The target is an ABM domain-containing protein from Pseudomonadota.

Target sequence: MHNEITCVFSLEVQPGKFDEFKQLVAQIVPLAGAEPGTIMYEYSASHDGNTAHIVERYRDSRAIVEHVEQTFGPYAERFLSLVKVKGLVVYGNPDTGARQKLNAFAPIYLSQFDGFKRWD

Starting nanobody, numbered sequentially along the chain: QVQLVESGGGMVQPGGSLRLSCAASGFTLSDYALSWVRRAPGKGPEWVSTIERDGDTTNYADSVKGRFTISRDNAKNTLYLQMNSLKPEDTALYYCAARDQETLISHWGQGTQVTVSS

Structure prediction before any mutation:
């Protein structure tokens, strides 16, 4: 539990690009779902499609690096042509290797100090 | 109105140097942790360097450590990146970012192009 990391991306969808964005996301989500260390990978959007968030949860720092390099990396150029990353908040204590990947999105790091997660 | 504007990019030969600037308007840079991030053609974004709000704590990606220096001048409300011993692999669009701890969002510039080639 101390190793789990949650990332919340705030995205601005480029004008007129939401349908294309959804089509790209439909390609990425199944690949993320095949990653053993990726616990949660969910995209949500405002009604008008101009704002989107991603909520991601990883078992540990290695899972983040694997996702960024192996799953997201091949799609990164196309992805970033369709959205601007307006923010990234990282909950937990990622190690140096994961931080170097996450730092590309200029994140805010927040350490957990209380709370719980229910097992399923 | 909050703006970040990068400048100082250009073409340079391998081994050369450039100094990038990022000027802020509409807010005070010293209130933020500041970063340089670069994006090469066909690649995802790569973090380059961060200077924390205290102005003394700096961190660098392994690929630029020893060659690049991040700094800021609070009087000019400007962030800098001194880039020495440049390599073709440093060719990219360089962005500055300001991280706002209170709003949890980041402000980004439009980028300045650095091209390292013979």
């Amino acid at each position: 539990m101390h190793n789990e990391i949650t990332c919340v991306f705030s995205l601005e969808v480029q004008p007129g690009k939401f349908d294309e964005f959804k089509q790209l996301v439909a390609q990425i989500v199944p690949l993320a779902g095949a990653e053993p260390g990726t616990i949660m990978y969910e995209y949500s959007a405002s009604h008008d499609g101009n704002t989107a968030h991603i909520v991601e949860r990883y078992r540990d720092s290695r899972a983040i690096v694997e996702h960024v390099e192996q799953t997201f990396g091949p799609y990164a150029e196309r992805f970033l042509s369709l959205v601007k990353v307006k923010g990234l908040v990282v909950y937990g204590n990622p190690d140096t290797g994961a931080r170097q990947k996450l730092n590309a999105f200029a994140p805010i790091y927040l350490s957990q100090f209380d709370g719980f997660k229910r097992w399923d | 109105q909050v703006q970040l504007v990068e400048s100082g990019g250009g073409m340079v030969q391998p081994g050369g140097s450039l100094r990038l600037s990022c000027a802020a308007s509409g807010f005070t840079l010293s209130d933020y942790a500041l970063s340089w991030v670069r994006r090469a053609p066909g690649k995802g974004p790569e973090w380059v360097s961060t200077i924390e709000r205290d102005g003394d704590t700096t961190n660098y990606a392994d690929s630029v450590k020893g060659r690049f220096t991040i700094s800021r001048d609070n009087a000019k409300n400007t962030l800098y990146l001194q880039m020495n011993s440049l390599k073709p692999e440093d060719t990219a669009l360089y962005y500055c970012a300001a991280r706002d701890q209170e709003t949890l969002i980041s402000h980004w510039g439009q980028g300045t192009q650095v091209t390292v080639s013979s």

All structures here are modelled, and every effect on binding is a computed judgement of the interface, not a measurement.

## Mutant 1: positions 99 and 101

Two CDR3 mutations, R to E at position 99 and Q to E at position 101, are together predicted to be very harmful. In the starting nanobody, R99 lies across target A106, P107 and I108 and hydrogen bonds to the P107 backbone, while Q101 rests on I108. The mutant cannot be placed reliably, so neither glutamate can be singled out.

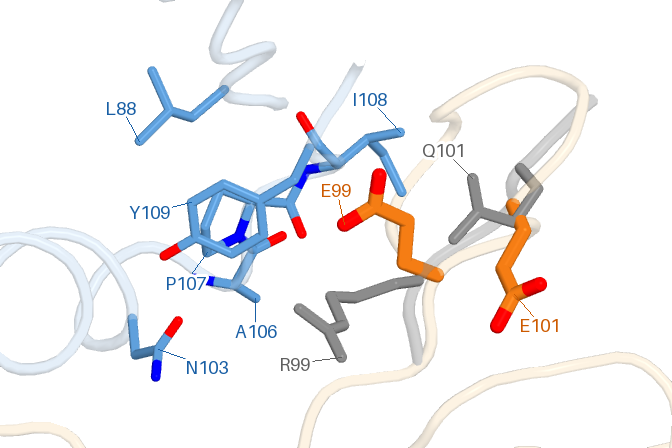
R to E at 99 and Q to E at 101 overlaid on the starting pose, with old side chains gray, new ones orange and target residues, including A106, P107 and I108, blue. Each close-up shows one of several predicted models, with close polar atoms joined by dashes; the discussion ignores those that don't recur across predictions.

## Mutant 2: positions 104, 105 and 106

Changing L to N at position 104, I to Y at position 105 and S to G at position 106 is predicted to do great harm. Originally, CDR3's L104 covers target V89 and I108, and S106 hydrogen bonds to the backbones of target K86 and A106. No dependable pose remains, perhaps because a hydrophobic contact turns polar while glycine loosens the loop.

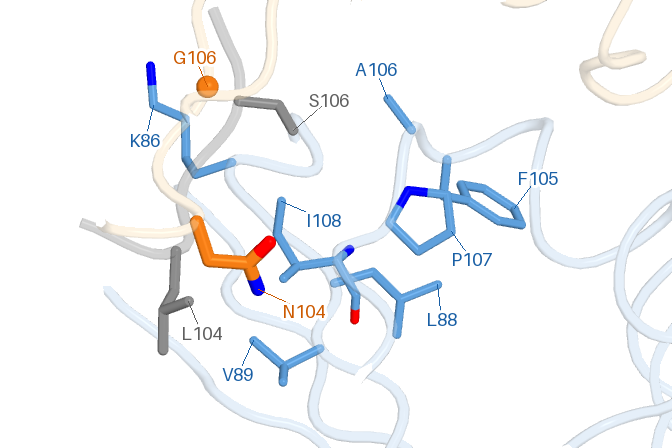
L to N at 104 and S to G at 106, superimposed on the starting pose near target K86, V89 and I108.

## Mutant 3: positions 100 and 106

With D to F at position 100 and S to G at position 106, the prediction is again very harmful. Binder D100 only grazes target I108, and the mutant has no trustworthy pose. Glycine at 106 is a suspect shared with the previous mutant, though neither isolates it.

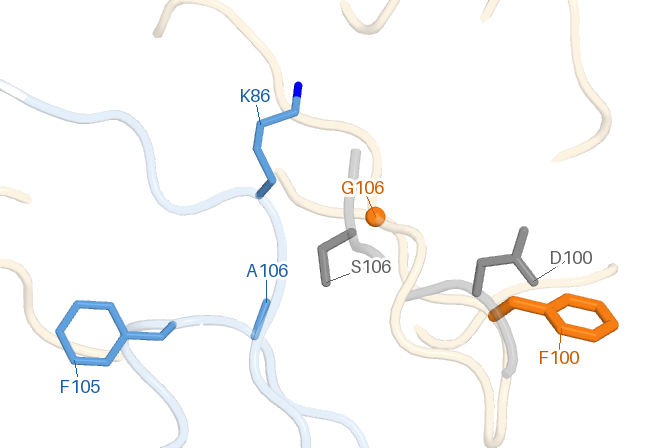
D to F at 100 and S to G at 106 on the starting pose, with target K86, F105 and A106.

## Mutant 4: position 99

On its own, R to S at position 99 is predicted to be very helpful. Serine gives up arginine's packing and its bond to target P107, and instead hydrogen bonds to the backbone of target A106. A long, positively charged side chain may suit this nonpolar stretch poorly, however much of it the arginine touches. This mutant becomes the current lead.

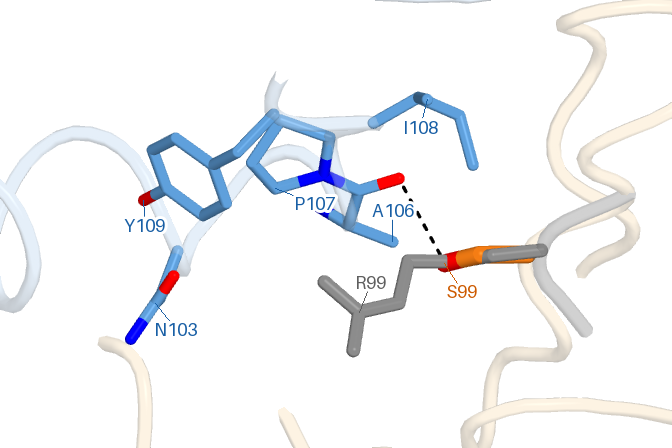
R to S at 99 beside target A106, P107 and I108.

## Mutant 5: positions 100 and 106

Combining D to S at position 100 with S to V at position 106 is predicted to be helpful. Residue 100 still just brushes target I108. V106 loses serine's hydrogen bond to target A106, but keeps the backbone pairing with target K86 and packs against both residues. Framework W108 also gains a bond to the backbone of target V85.

Valine favors an extended backbone, which plausibly suits pairing with this target strand, though removing the aspartate could matter too. Both mutations carry forward.

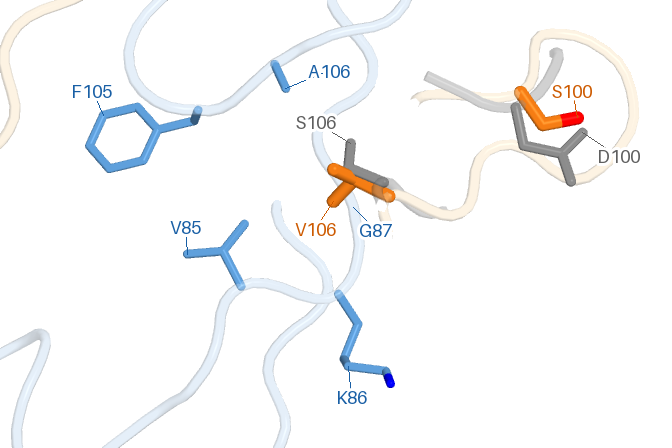
S to V at 106 and D to S at 100, with target V85, K86 and A106.

## Mutant 6: positions 100 and 105

S to T at position 100 plus I to F at position 105 is predicted to be severely harmful. In the current lead, these residues merely skim target I108 and K86, respectively, yet the mutant has no reliable pose. Such light contacts do not explain the loss.

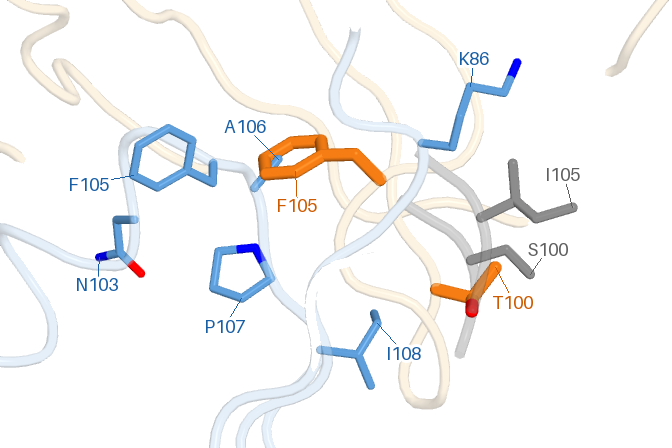
I to F at 105 and S to T at 100, laid onto the lead's pose near target K86 and I108.

## Mutant 7: positions 99 and 106

Next come S to M at position 99 and V to Q at position 106, a pair predicted to be harmful. M99 trades the hydrogen bond to target A106 for packing. Q106 bonds to the backbones of target F105 and A106 but loses the backbone pairing with K86. That pairing may be worth more than the new bonds.

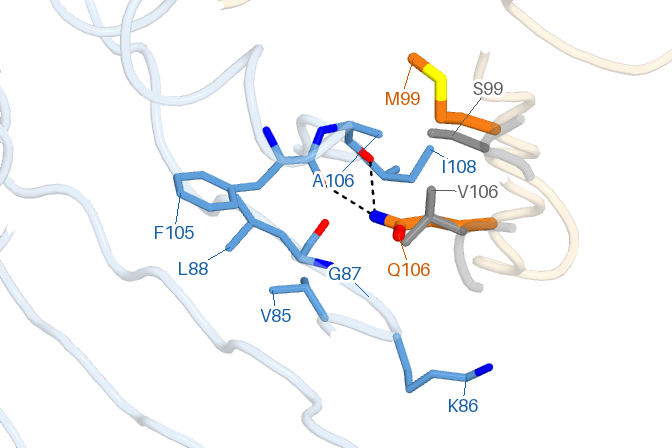
V to Q at 106 and S to M at 99 among target K86, G87, F105 and A106.

## Mutant 8: position 104

L to V at position 104 is predicted to be very harmful. Both side chains touch target V89 and I108, so the contacts alone do not account for it. Valine is shorter and branches next to the backbone, so it may fill this hydrophobic patch less well or strain the loop to reach it.

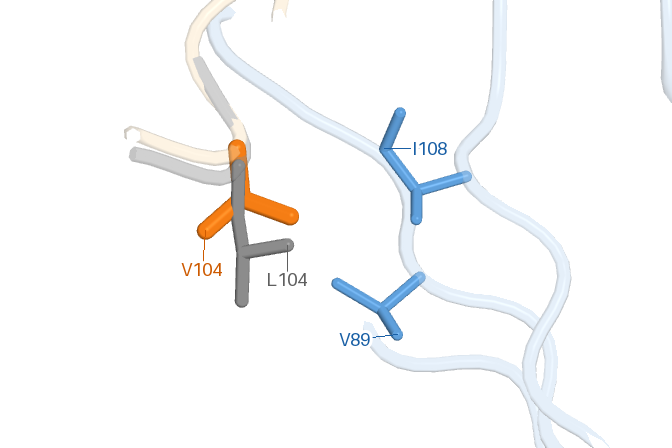
L to V at 104 against target V89 and I108.

## Mutant 9: positions 101 and 104

Together, Q to P at position 101 and L to Y at position 104 are predicted to be harmless, with no real gain. Proline keeps only a faint contact with target I108, while tyrosine covers V89 and I108 as leucine does. The patch appears to accept an aromatic ring, at least in this pairing. The current lead stays.

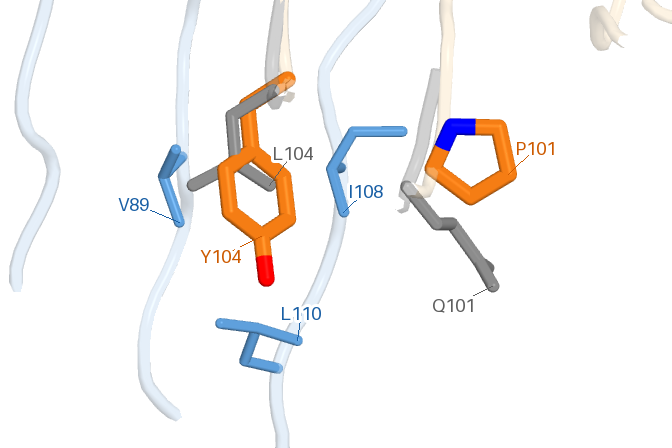
L to Y at 104 and Q to P at 101 near target V89, I108 and L110.

## Mutant 10: positions 56, 101 and 105

This mutant carries D to I at position 56, Q to E at position 101 and I to T at position 105, and the set is predicted to be helpful. Residue 56, in CDR2, makes no lasting target contact in either form. E101 stays against target I108, T105 lightly touches target K86 and G87, and binder S99 now also packs against I108.

The credit cannot be divided, and all three join the current lead. Since glutamate is acceptable at 101 here, the trouble in mutant 1 may lie with E99 or the two charges together.

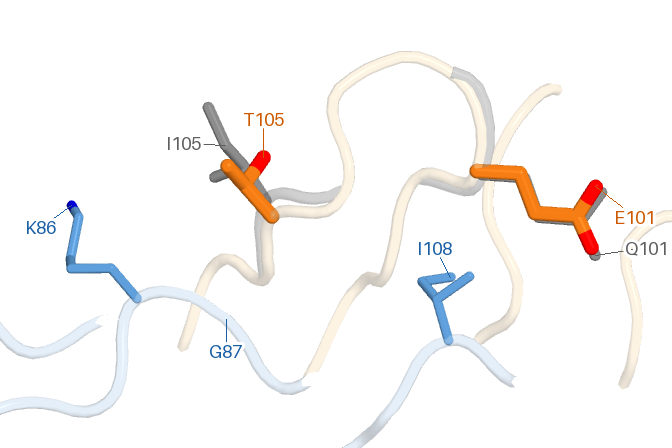
Q to E at 101 and I to T at 105, with target K86, G87 and I108.

## Mutant 11: position 101

Shortening E to D at position 101 is predicted to be highly harmful. Glutamate packs against target I108, whereas aspartate only skims I108, Y109 and L110. Binder S99 loses both its hydrogen bond and its packing, and L104 swaps target V89 for L110. The charge is unchanged, so the missing methylene probably matters for seating the loop.

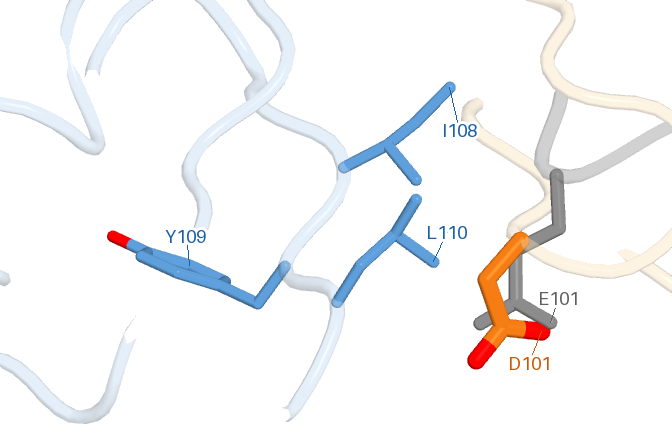
E to D at 101 alongside target I108, Y109 and L110.

## Mutant 12: positions 97, 100 and 104

For A to M at position 97, S to L at position 100 and L to V at position 104, the predicted effect is very harmful. M97 adds packing against target F105 and A106, and binder D62 gains a bond to target Q100. However, L100 has no stable contact, S99 loses its contacts, and V106 no longer pairs with the backbone of target K86. Given mutant 8, V104 could explain much of this.

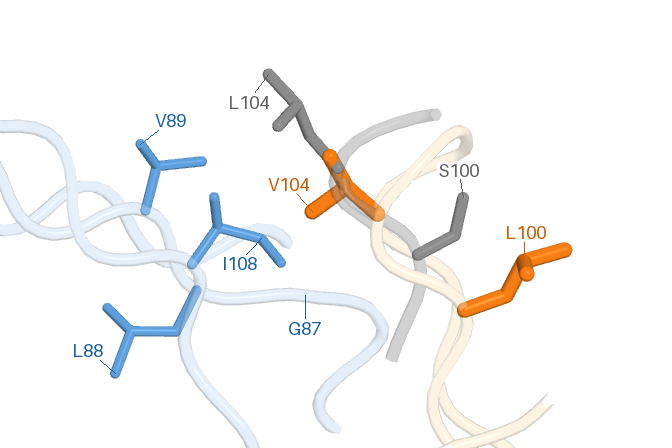
L to V at 104 and S to L at 100 near target V89 and I108.

## Mutant 13: position 99

Taken alone, S to M at position 99 is predicted to be harmless, about level with the current lead. Methionine rests on target A106 and I108, and this nonpolar contact seems to offset losing serine's hydrogen bond. That points to Q106 as the likelier problem in mutant 7, although the background differs. S99 is kept.

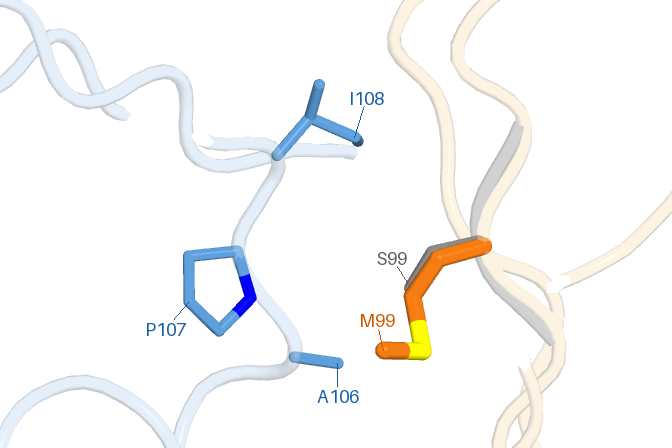
S to M at 99 next to target A106, P107 and I108.

## Mutant 14: position 105

Swapping T to S at position 105 is predicted to be neutral. Either residue just grazes target K86 and G87, so threonine's methyl group appears to add little. Binder S99 loses its packing against target I108 at no evident cost. The current lead retains T105.

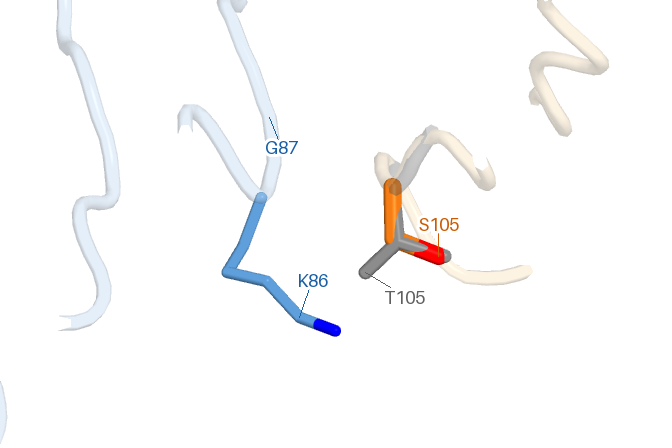
T to S at 105 by target K86 and G87.

## Mutant 15: positions 101 and 106

E to I at position 101 with V to D at position 106 is predicted to be strongly harmful. I101 still meets target I108, but D106 loses valine's backbone pairing and packing, and the pose shifts. Aspartate is the likelier cause, since it is costly to bury and poorly suited to strand geometry, but it is not tested alone.

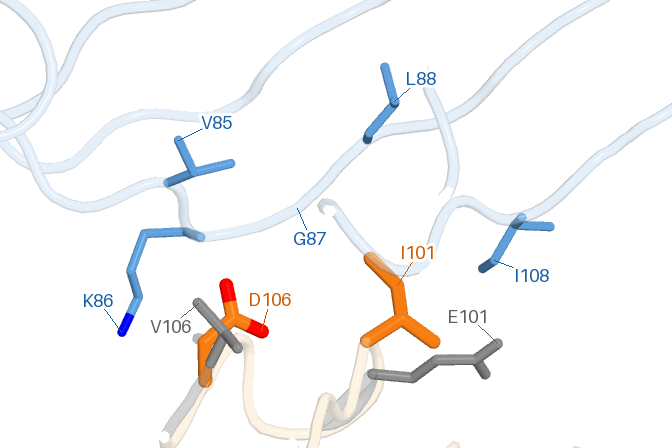
V to D at 106 and E to I at 101, with the old binder laid onto the new pose near target K86, G87 and I108.

## Mutant 16: positions 101 and 106

Pairing E to D at position 101 with V to I at position 106 is predicted to be harmful. I106 preserves valine's contacts and adds target G87. D101 does reach target I108 here, but binder S99 again loses its bond to target A106. The echo of mutant 11 suggests that aspartate is responsible.

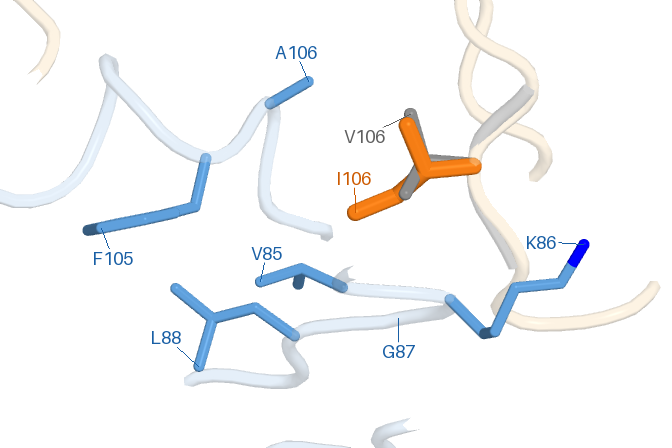
V to I at 106 amid target K86, G87 and A106.

## Mutant 17: position 104

The single mutation L to R at position 104 is predicted to be harmful. Arginine keeps contact with target V89, but neither it nor binder S99 packs against target I108. Its aliphatic stem may replace part of leucine, while its charged tip probably fits the hydrophobic patch poorly.

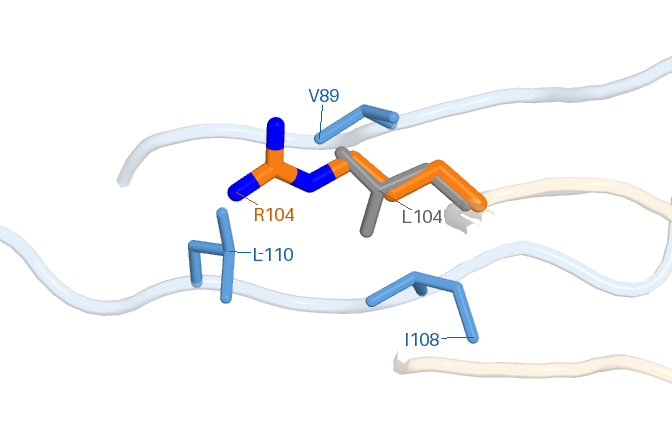
L to R at 104 facing target V89, I108 and L110.

## What the predictions favor

The best design is mutant 10, predicted to be far better than the start. It carries D to I at position 56, R to S at 99, D to S at 100, Q to E at 101, I to T at 105 and S to V at 106.

Its sequence: QVQLVESGGGMVQPGGSLRLSCAASGFTLSDYALSWVRRAPGKGPEWVSTIERDGITTNYADSVKGRFTISRDNAKNTLYLQMNSLKPEDTALYYCAASSEETLTVHWGQGTQVTVSS

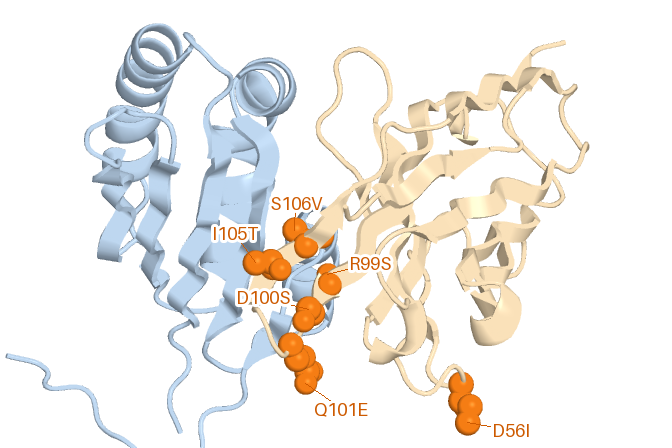
The whole final complex, with the target pale blue, the binder pale orange and side chains that differ from the start as orange spheres.

In the models, the nanobody's framework covers the target's helices. Binder V37, R39, P45 and W47 together meet target L80, Q100, N103, A104 and F105, and the G42 backbone bonds to target E77. Binder W108 rests on target F105 and A106 and bonds to the V85 backbone. None of these positions is varied, so their preferences are untested.

In CDR3, the predictions favor serine or methionine over arginine at 99, and glutamate's reach at 101 against target I108. Position 104 does best with a sizeable hydrophobic residue over target V89 and I108: leucine, or possibly tyrosine. At 106, they favor a nonpolar, beta-branched residue such as valine that maintains the backbone pairing with target K86.

They argue against aspartate at 101 and valine or arginine at 104 and, from combined mutations only, against glycine, glutamine or aspartate at 106 and aromatic residues at 105. Extra contacts elsewhere are not predicted to make up for unseating CDR3 from target K86, V89 and I108.